# Shaping a minibinder against a flavin reductase like protein

We start with a helical minibinder of 85 residues, lying against a flavin reductase like domain-containing protein from Verrucomicrobiota. Every structure and binding change here is a computer's prediction, and none has been measured.

Target: MDIDRIGAALGKIPSGVFIATSILEGEEIGMLASFVEQAGFNPPTISAAIGVDRRLNQAVEESGMIGINILGEEDGRLMRPFNQQENRSPFASLELEDNEYNLPQLTEALAFLACKITGKIEGGDHIIYAAEVVDGILNDPSSSPMVRVRKNGFQY

Starting binder: GRRERERQERLEREARQAFKEAKETLEYLKSVDDDPQRKKDLEEDLEKLLKEDPDEDPAKYARKIYLSIWEIEDYLFDLEIRLRQ

The predicted pose of the binder on its target:
Amino acid sequence: MDIDRIGAALGKIPSGVFIATSILEGEEIGMLASFVEQAGFNPPTISAAIGVDRRLNQAVEESGMIGINILGEEDGRLMRPFNQQENRSPFASLELEDNEYNLPQLTEALAFLACKITGKIEGGDHIIYAAEVVDGILNDPSSSPMVRVRKNGFQY
Amino acid sequence: GRRERERQERLEREARQAFKEAKETLEYLKSVDDDPQRKKDLEEDLEKLLKEDPDEDPAKYARKIYLSIWEIEDYLFDLEIRLRQ
Repeated sequence: MDIDRIGAALGKIPSGVFIATSILEGEEIGMLASFVEQAGFNPPTISAAIGVDRRLNQAVEESGMIGINILGEEDGRLMRPFNQQENRSPFASLELEDNEYNLPQLTEALAFLACKITGKIEGGDHIIYAAEVVDGILNDPSSSPMVRVRKNGFQY
Repeated sequence: GRRERERQERLEREARQAFKEAKETLEYLKSVDDDPQRKKDLEEDLEKLLKEDPDEDPAKYARKIYLSIWEIEDYLFDLEIRLRQ
């Protein structure tokens, strides 16, 4: 198997940039994510793949919920609190909107989806969640989503 | 209008902040003793971004910087995982 050739091809799958969120025993948990995709219309469905070593997995498993904050092309600043691995208070500098799902929702993000986990796939280096979208909002209809393409699809 | 001008000024401030953080991140990355090829590629990519003009398109500049920082932090996270093994 030619890893370099496969990695070059995988990197051409474009992705959005997201802050994936949940709650663990009252603690707001969030991280940068890229492997989020719509997976169905009825019910409205997404998939989200999260690395197995991330704390978000425990929050998602216990709450049964995941919040997906979609970043716009001008929202690079929102990535800052989540770039540092040791930052246990990434939301302290961010404006949050209350919702009935108790999910961290960024008022300045392009959009937000509240999602209920309906299934998962394990065994690789990511847990792949299937989730039904139960609520959502588009905060800035005039803005374009942040999109990335990687040189090597075996790396973020 | 006034709102658009304030948005432009915010984006310019954010680009300058991104530049500062990129320089700090690059300096730290260069101090890490590990995988020469992936680390070298990340250093080269960020060095190229630092040479771009942040005033030409401040939002795009900041976006590219923070995406590069994300790649670097992912590398550092993977390294931390390996060292704990």

The binder's third helix runs through the middle of the site. Its Tyr66 lies along a target helix, from Gly76 to Arg80, while its Trp70 sits among the target's Val17, Leu32, Ala33, Ser34, Met79 and Arg148. The first helix forms salt bridges to the target's Glu74, Arg77 and Arg80, and the second reaches target loop residues Lys151 and Gln155.

Each trial mutates the best design so far, which we call the parent.

## Trial 1: E73S

The E73S variant is predicted to be a stronger binder than its parent. The binder's Glu73, on helix 3, simply rests against target Asn83. Serine keeps that contact and adds a hydrogen bond to the asparagine's backbone, while the binder's Tyr66 and Trp70 gain backbone hydrogen bonds to the same residue. A smaller, uncharged side chain may let the helix settle more snugly. We carry E73S forward.

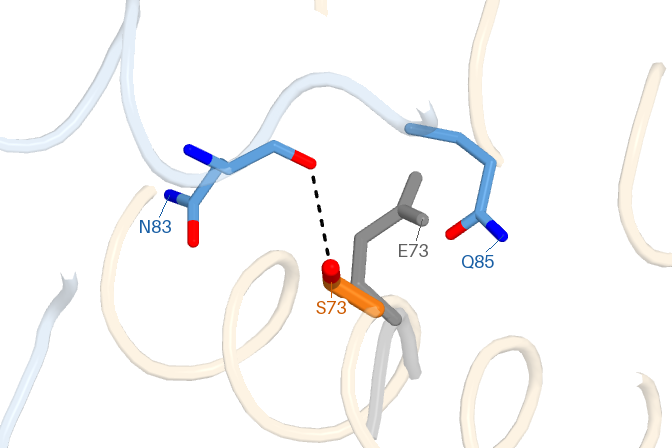
E73S beside target Asn83 and Gln85, with the old side chain in gray, the new one in orange and target residues in blue. Dashes in these pictures mark polar contacts in a single prediction; the text goes by what most predictions agree on, which may be fewer bonds.

## Trial 2: R10Y+W70Y

Next comes R10Y+W70Y, and the computed verdict is a loss. On helix 1, Tyr10 replaces a like-charge encounter with target Arg77 by a hydrogen bond, although the binder's Glu14 loses its salt bridge there. On helix 3, Tyr70 still meets the target's Leu32, Met79 and Arg148, but no longer Val17, Ala33, Ser34 or Asn83. The smaller ring probably fills this pocket less well, though we cannot separate the two mutations.

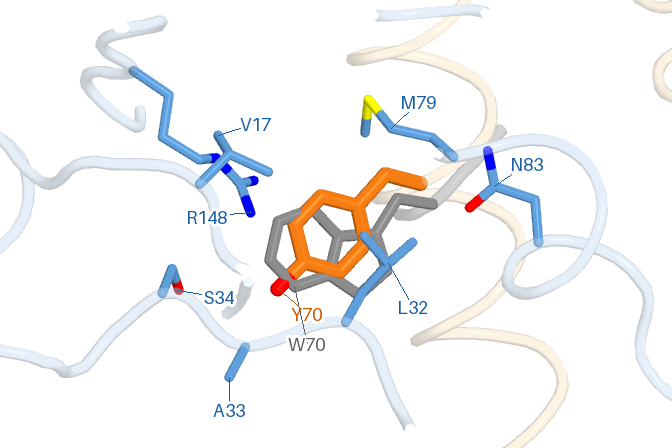
W70Y among target Val17, Leu32, Ala33, Ser34, Met79, Asn83 and Arg148.

## Trial 3: R7Y+E14G

After R7Y+E14G, predicted binding deteriorates sharply. Both positions are on helix 1. Tyr7 touches and hydrogen-bonds to target Glu74, but lacks the charge that gives arginine its salt bridge. Gly14 gives up both the packing and the salt bridge with target Arg77. Lost charge pairing is a plausible cause, and glycine may also loosen the helix.

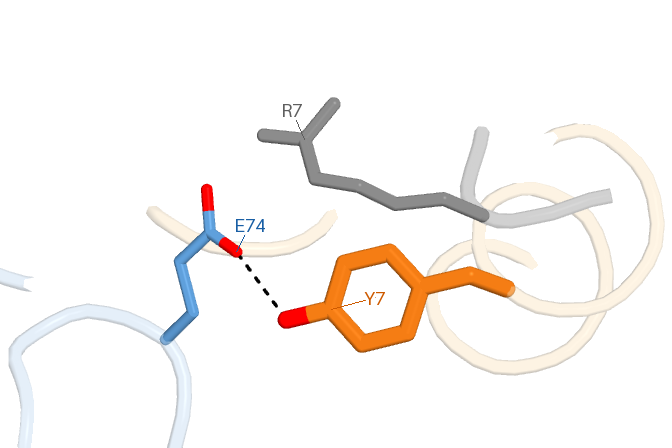
R7Y next to target Glu74.

## Trial 4: R63S+E80R

With R63S+E80R in place on helix 3, modelled binding falls. The binder's Arg63 lies against target Glu73 and Met146 and hydrogen-bonds to that glutamate's backbone. Serine keeps the bond and adds another to target Gly76, but loses the packing. The new Arg80 removes a like-charge pairing with target Glu86, yet only grazes target Gln85, the glutamate's hydrogen-bond partner. Either loss could matter, and a new salt bridge from binder Lys60 to target Glu73 does not rescue the pair.

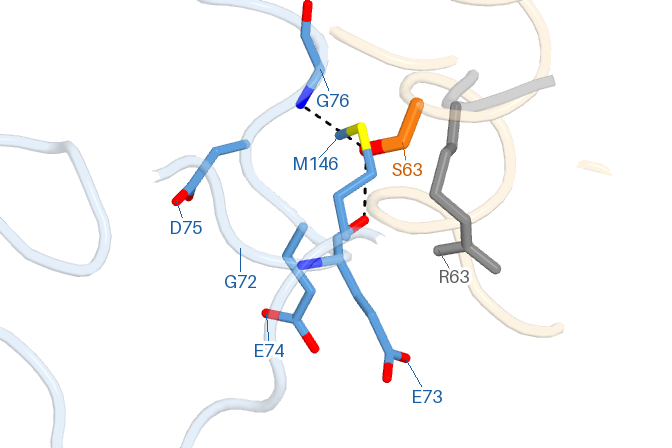
R63S with the target stretch from Gly72 to Gly76 and with Met146.

## Trial 5: W70T

The predicted outcome for W70T, relative to the parent, is a large loss. Threonine hydrogen-bonds to target Asn83 but leaves the whole tryptophan pocket unoccupied. Farther along the helix, binder Ile81 also loses touch with target Asp53. This mutation stands alone, so we can assign the damage to position 70, which appears to need a broad hydrophobic ring.

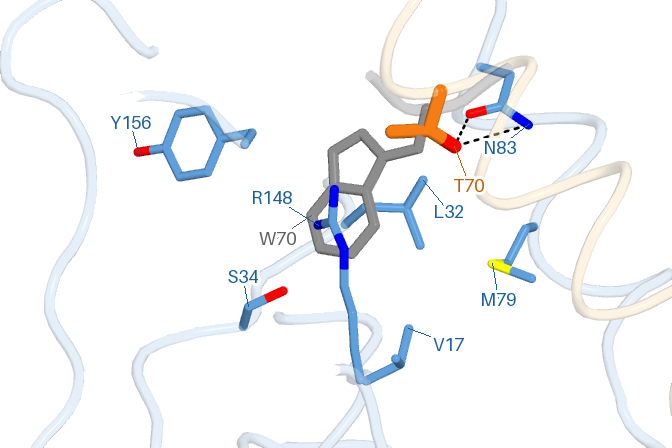
W70T among target Val17, Leu32, Ser34, Met79, Asn83, Arg148 and Tyr156.

## Trial 6: R63G+L67Y

The R63G+L67Y variant is expected to bind more weakly than the parent. On helix 3, Tyr67 keeps leucine's contacts with target Met79 and Arg148 and exchanges Met146 for Val17 and Tyr156. Meanwhile, binder Trp70 loses target Val17, and Gly63 lets go of target Glu73 and only brushes Met146. The tyrosine may crowd the tryptophan, but removing the arginine could equally explain the result.

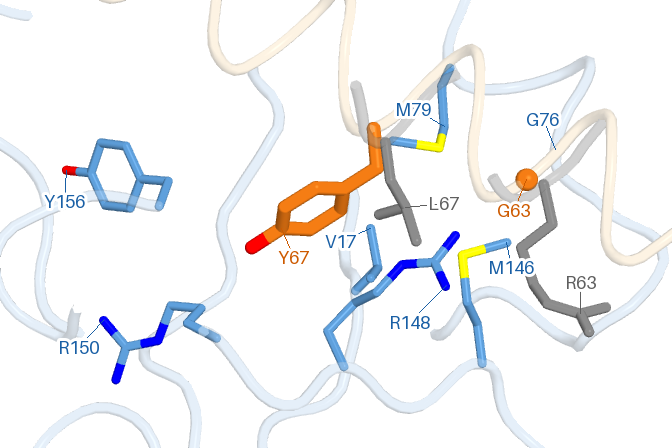
R63G+L67Y with target residues including Val17, Met79, Met146, Arg148 and Tyr156.

## Trial 7: R63A+L76K

For R63A+L76K, the predicted verdict is a loss. Ala63 still touches target Met146 but has no hold on target Glu73. Farther along helix 3, Lys76 gains a salt bridge to target Glu86, where leucine merely skims Gln85. Binder Trp70 again loses its contacts with target Val17 and Asn83. Suspicion gathers around the removal of Arg63, although a second mutation accompanies it each time.

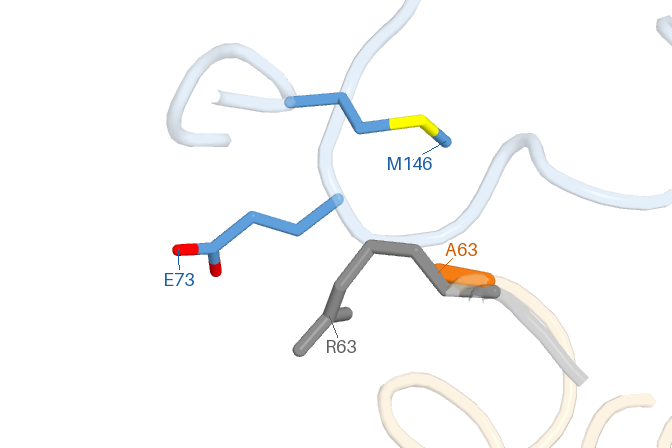
R63A beside target Glu73 and Met146.

## Trial 8: E71Y

After E71Y, computed binding deteriorates. The binder's Glu71, on helix 3, forms a salt bridge with target Arg148 and touches Tyr156. Tyrosine lies against both and hydrogen-bonds to the arginine, so it is hardly short of partners. Perhaps the ring is too bulky here, or its packing does not repay the lost charge pairing.

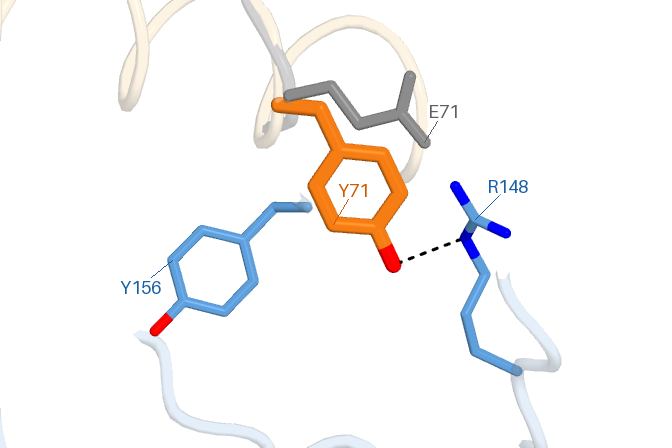
E71Y with target Arg148 and Tyr156.

## Trial 9: L11Y+I69K

With L11Y+I69K in place, predicted binding falls steeply. In the parent, Leu11 on helix 1 leans on target Glu74, and Ile69 on helix 3 leans on target Asn83. The variant cannot be placed reliably on the target, so we have no new contacts to explain the result. A larger ring or a charge at these hydrophobic positions might disturb the interface or the binder's own fold, but that is conjecture.

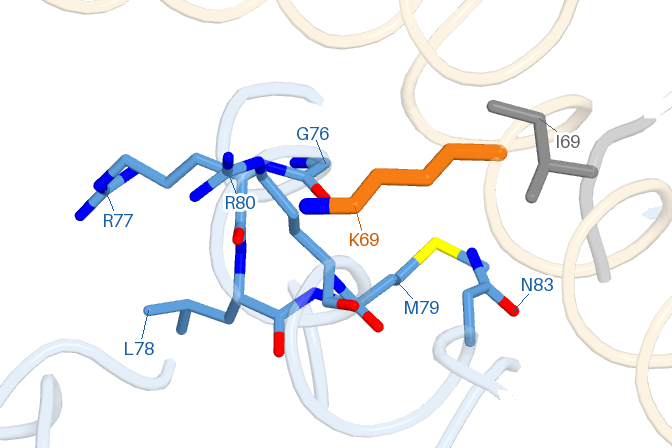
I69K, with the variant laid onto the parent's pose, near target Gly76 through Arg80 and Asn83.

## Trial 10: S73T

Compared with the parent, the modelled outcome for S73T is a wash. Threonine stays against target Asn83 but lacks serine's hydrogen bond to its backbone. That bond therefore seems dispensable, and the earlier gain at this position more likely comes from replacing glutamate with something small and neutral. We keep serine.

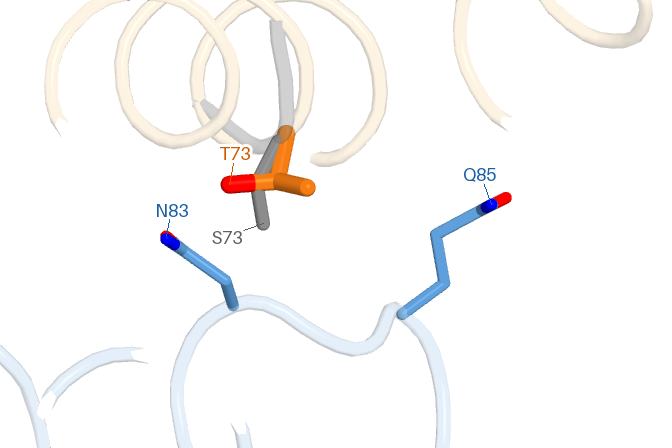
S73T beside target Asn83 and Gln85.

## Trial 11: E71S+D74E

The E71S+D74E variant is predicted to bind more strongly than the parent. On helix 3, Ser71 trades the salt bridge with target Arg148 for a hydrogen bond, and also bonds to the backbone of target Tyr156. The binder's new Glu74, a carbon longer than aspartate, stays against Tyr156 and forms a salt bridge with target Arg54.

Extra reach at one position and a compact polar group at the other may both help, but neither is tested alone. The pair prevails even though binder Leu67 loses target Met79 and Trp70 loses its backbone bond to Asn83. Both mutations join E73S in the new parent.

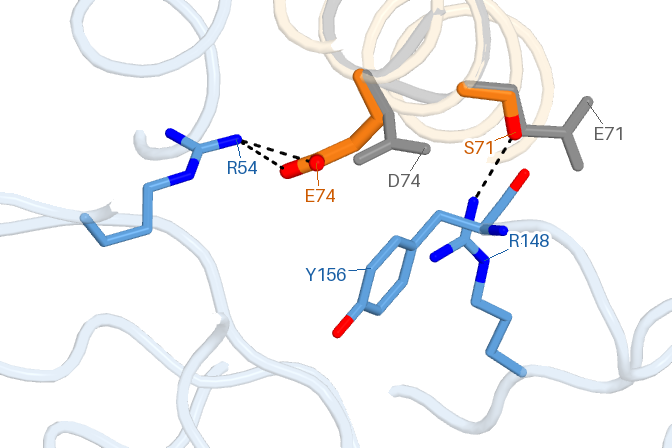
E71S+D74E with target Arg54, Arg148 and Tyr156.

## Trial 12: R38T+A62T

Now take R38T+A62T, where the computed verdict is neutral. On helix 2, Thr38 preserves arginine's packing and hydrogen bond with target Gln155, but drops the bond to the backbone of Tyr156. On helix 3, Thr62 meets target Gly76, where alanine has no lasting contact. These changes may cancel, or may simply matter little. The parent stays.

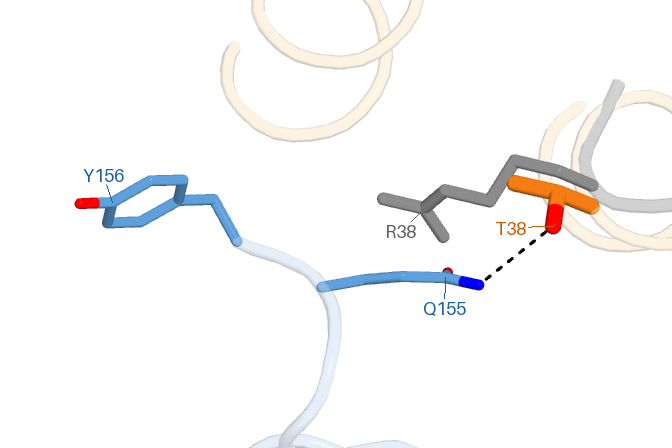
R38T next to target Gln155 and Tyr156.

## Trial 13: L11I+L67E

Expected binding deteriorates after L11I+L67E. Ile11 makes only glancing contact with target Glu74. The parent's Leu67 nestles against target Met146 and Arg148, whereas glutamate scarcely engages either and forms no salt bridge with the arginine. A charge is probably unwelcome beside this methionine-lined patch, though the altered branching at position 11 may contribute.

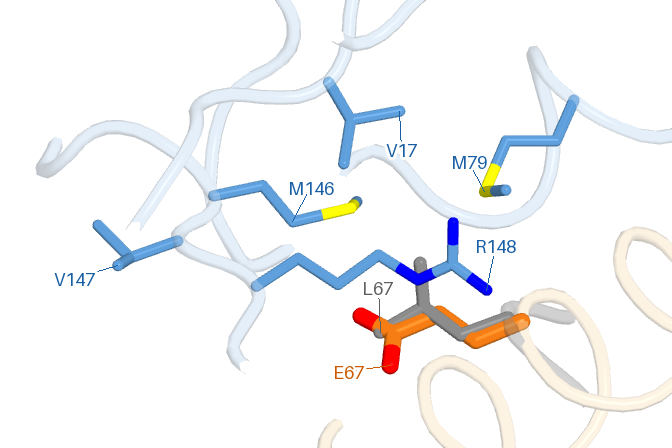
L67E among target Val17, Met79, Met146, Val147 and Arg148.

## Trial 14: R63Y+E74K

With R63Y+E74K in place, modelled binding falls. Tyr63 retains the packing against target Glu73 and Met146 but loses the backbone hydrogen bond. Lys74 still touches target Tyr156, but its positive charge cannot pair with target Arg54. Binder Trp70 also slips away from target Val17 and Met79. The charge reversal is a natural suspect, although this pair does not isolate it.

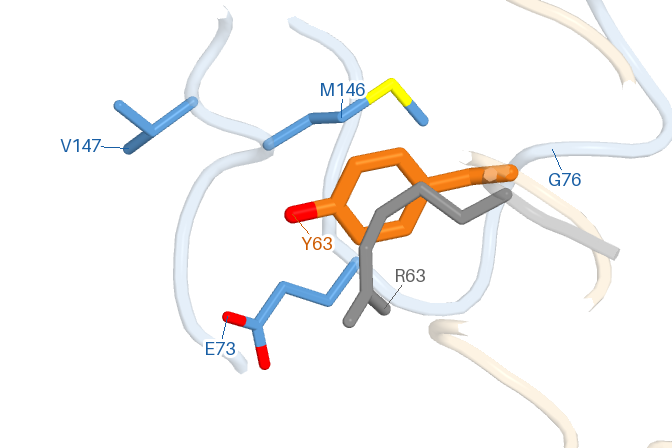
R63Y with target Glu73, Gly76, Met146 and Val147.

## Trial 15: I81N

Against the parent, the predicted outcome for I81N is a wash. Near the end of helix 3, Ile81 rests on target Asp53, and asparagine replaces that contact with a hydrogen bond. This edge of the site seems to accept either chemistry. We keep isoleucine.

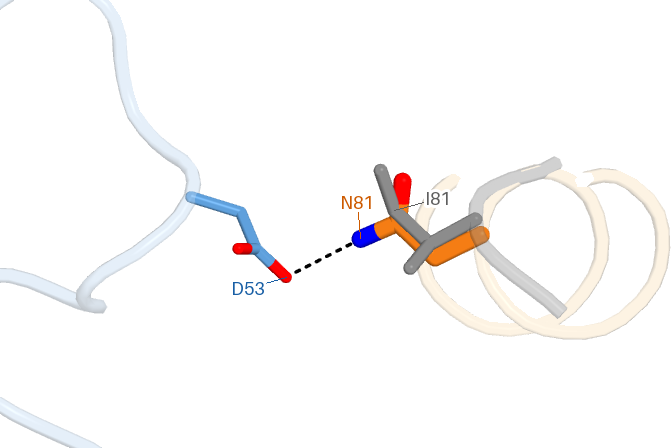
I81N beside target Asp53.

## The resulting design and what the target wants

The best design overall comes from trial 11. It carries E71S+E73S+D74E, has a confidently modelled interface, and is predicted to bind far better than the start.

Final binder: GRRERERQERLEREARQAFKEAKETLEYLKSVDDDPQRKKDLEEDLEKLLKEDPDEDPAKYARKIYLSIWSISEYLFDLEIRLRQ

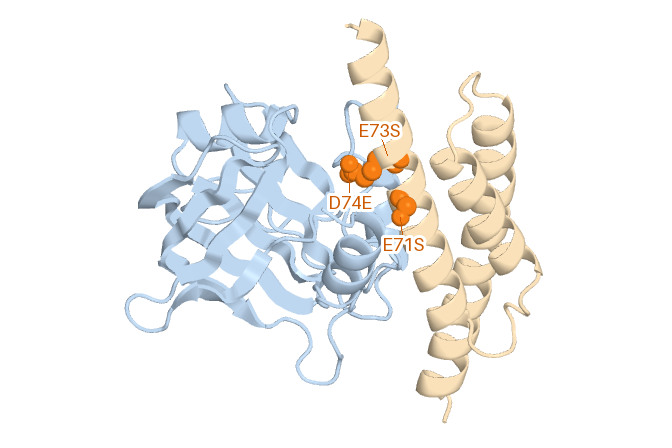
The whole final complex, with the target in pale blue, the binder in pale orange and the side chains that differ from the start as orange spheres.

So what does this target want? The predictions favor an interface built on helix 3, with binder Trp70 filling the pocket around target Val17, Leu32 and Met79. They favor a small, neutral serine or threonine at binder position 73, and the combination of Ser71 and Glu74 facing target Arg148, Tyr156 and Arg54.

With less certainty, because the evidence comes from paired mutations, they favor keeping the binder's Arg63, which offers both packing and a hydrogen bond, its aliphatic Leu11, Leu67 and Ile69, and the salt bridges from its Arg7 and Glu14. Binder positions 38, 62 and 81 tolerate the substitutions tried, while Tyr66 lies broadly against the target but remains untested.

The predictions argue most directly against shrinking binder Trp70 or putting tyrosine at position 71. They also caution against a charge at 67 or 69, a positive residue at 74, and glycine in place of a helical side chain that grips the target.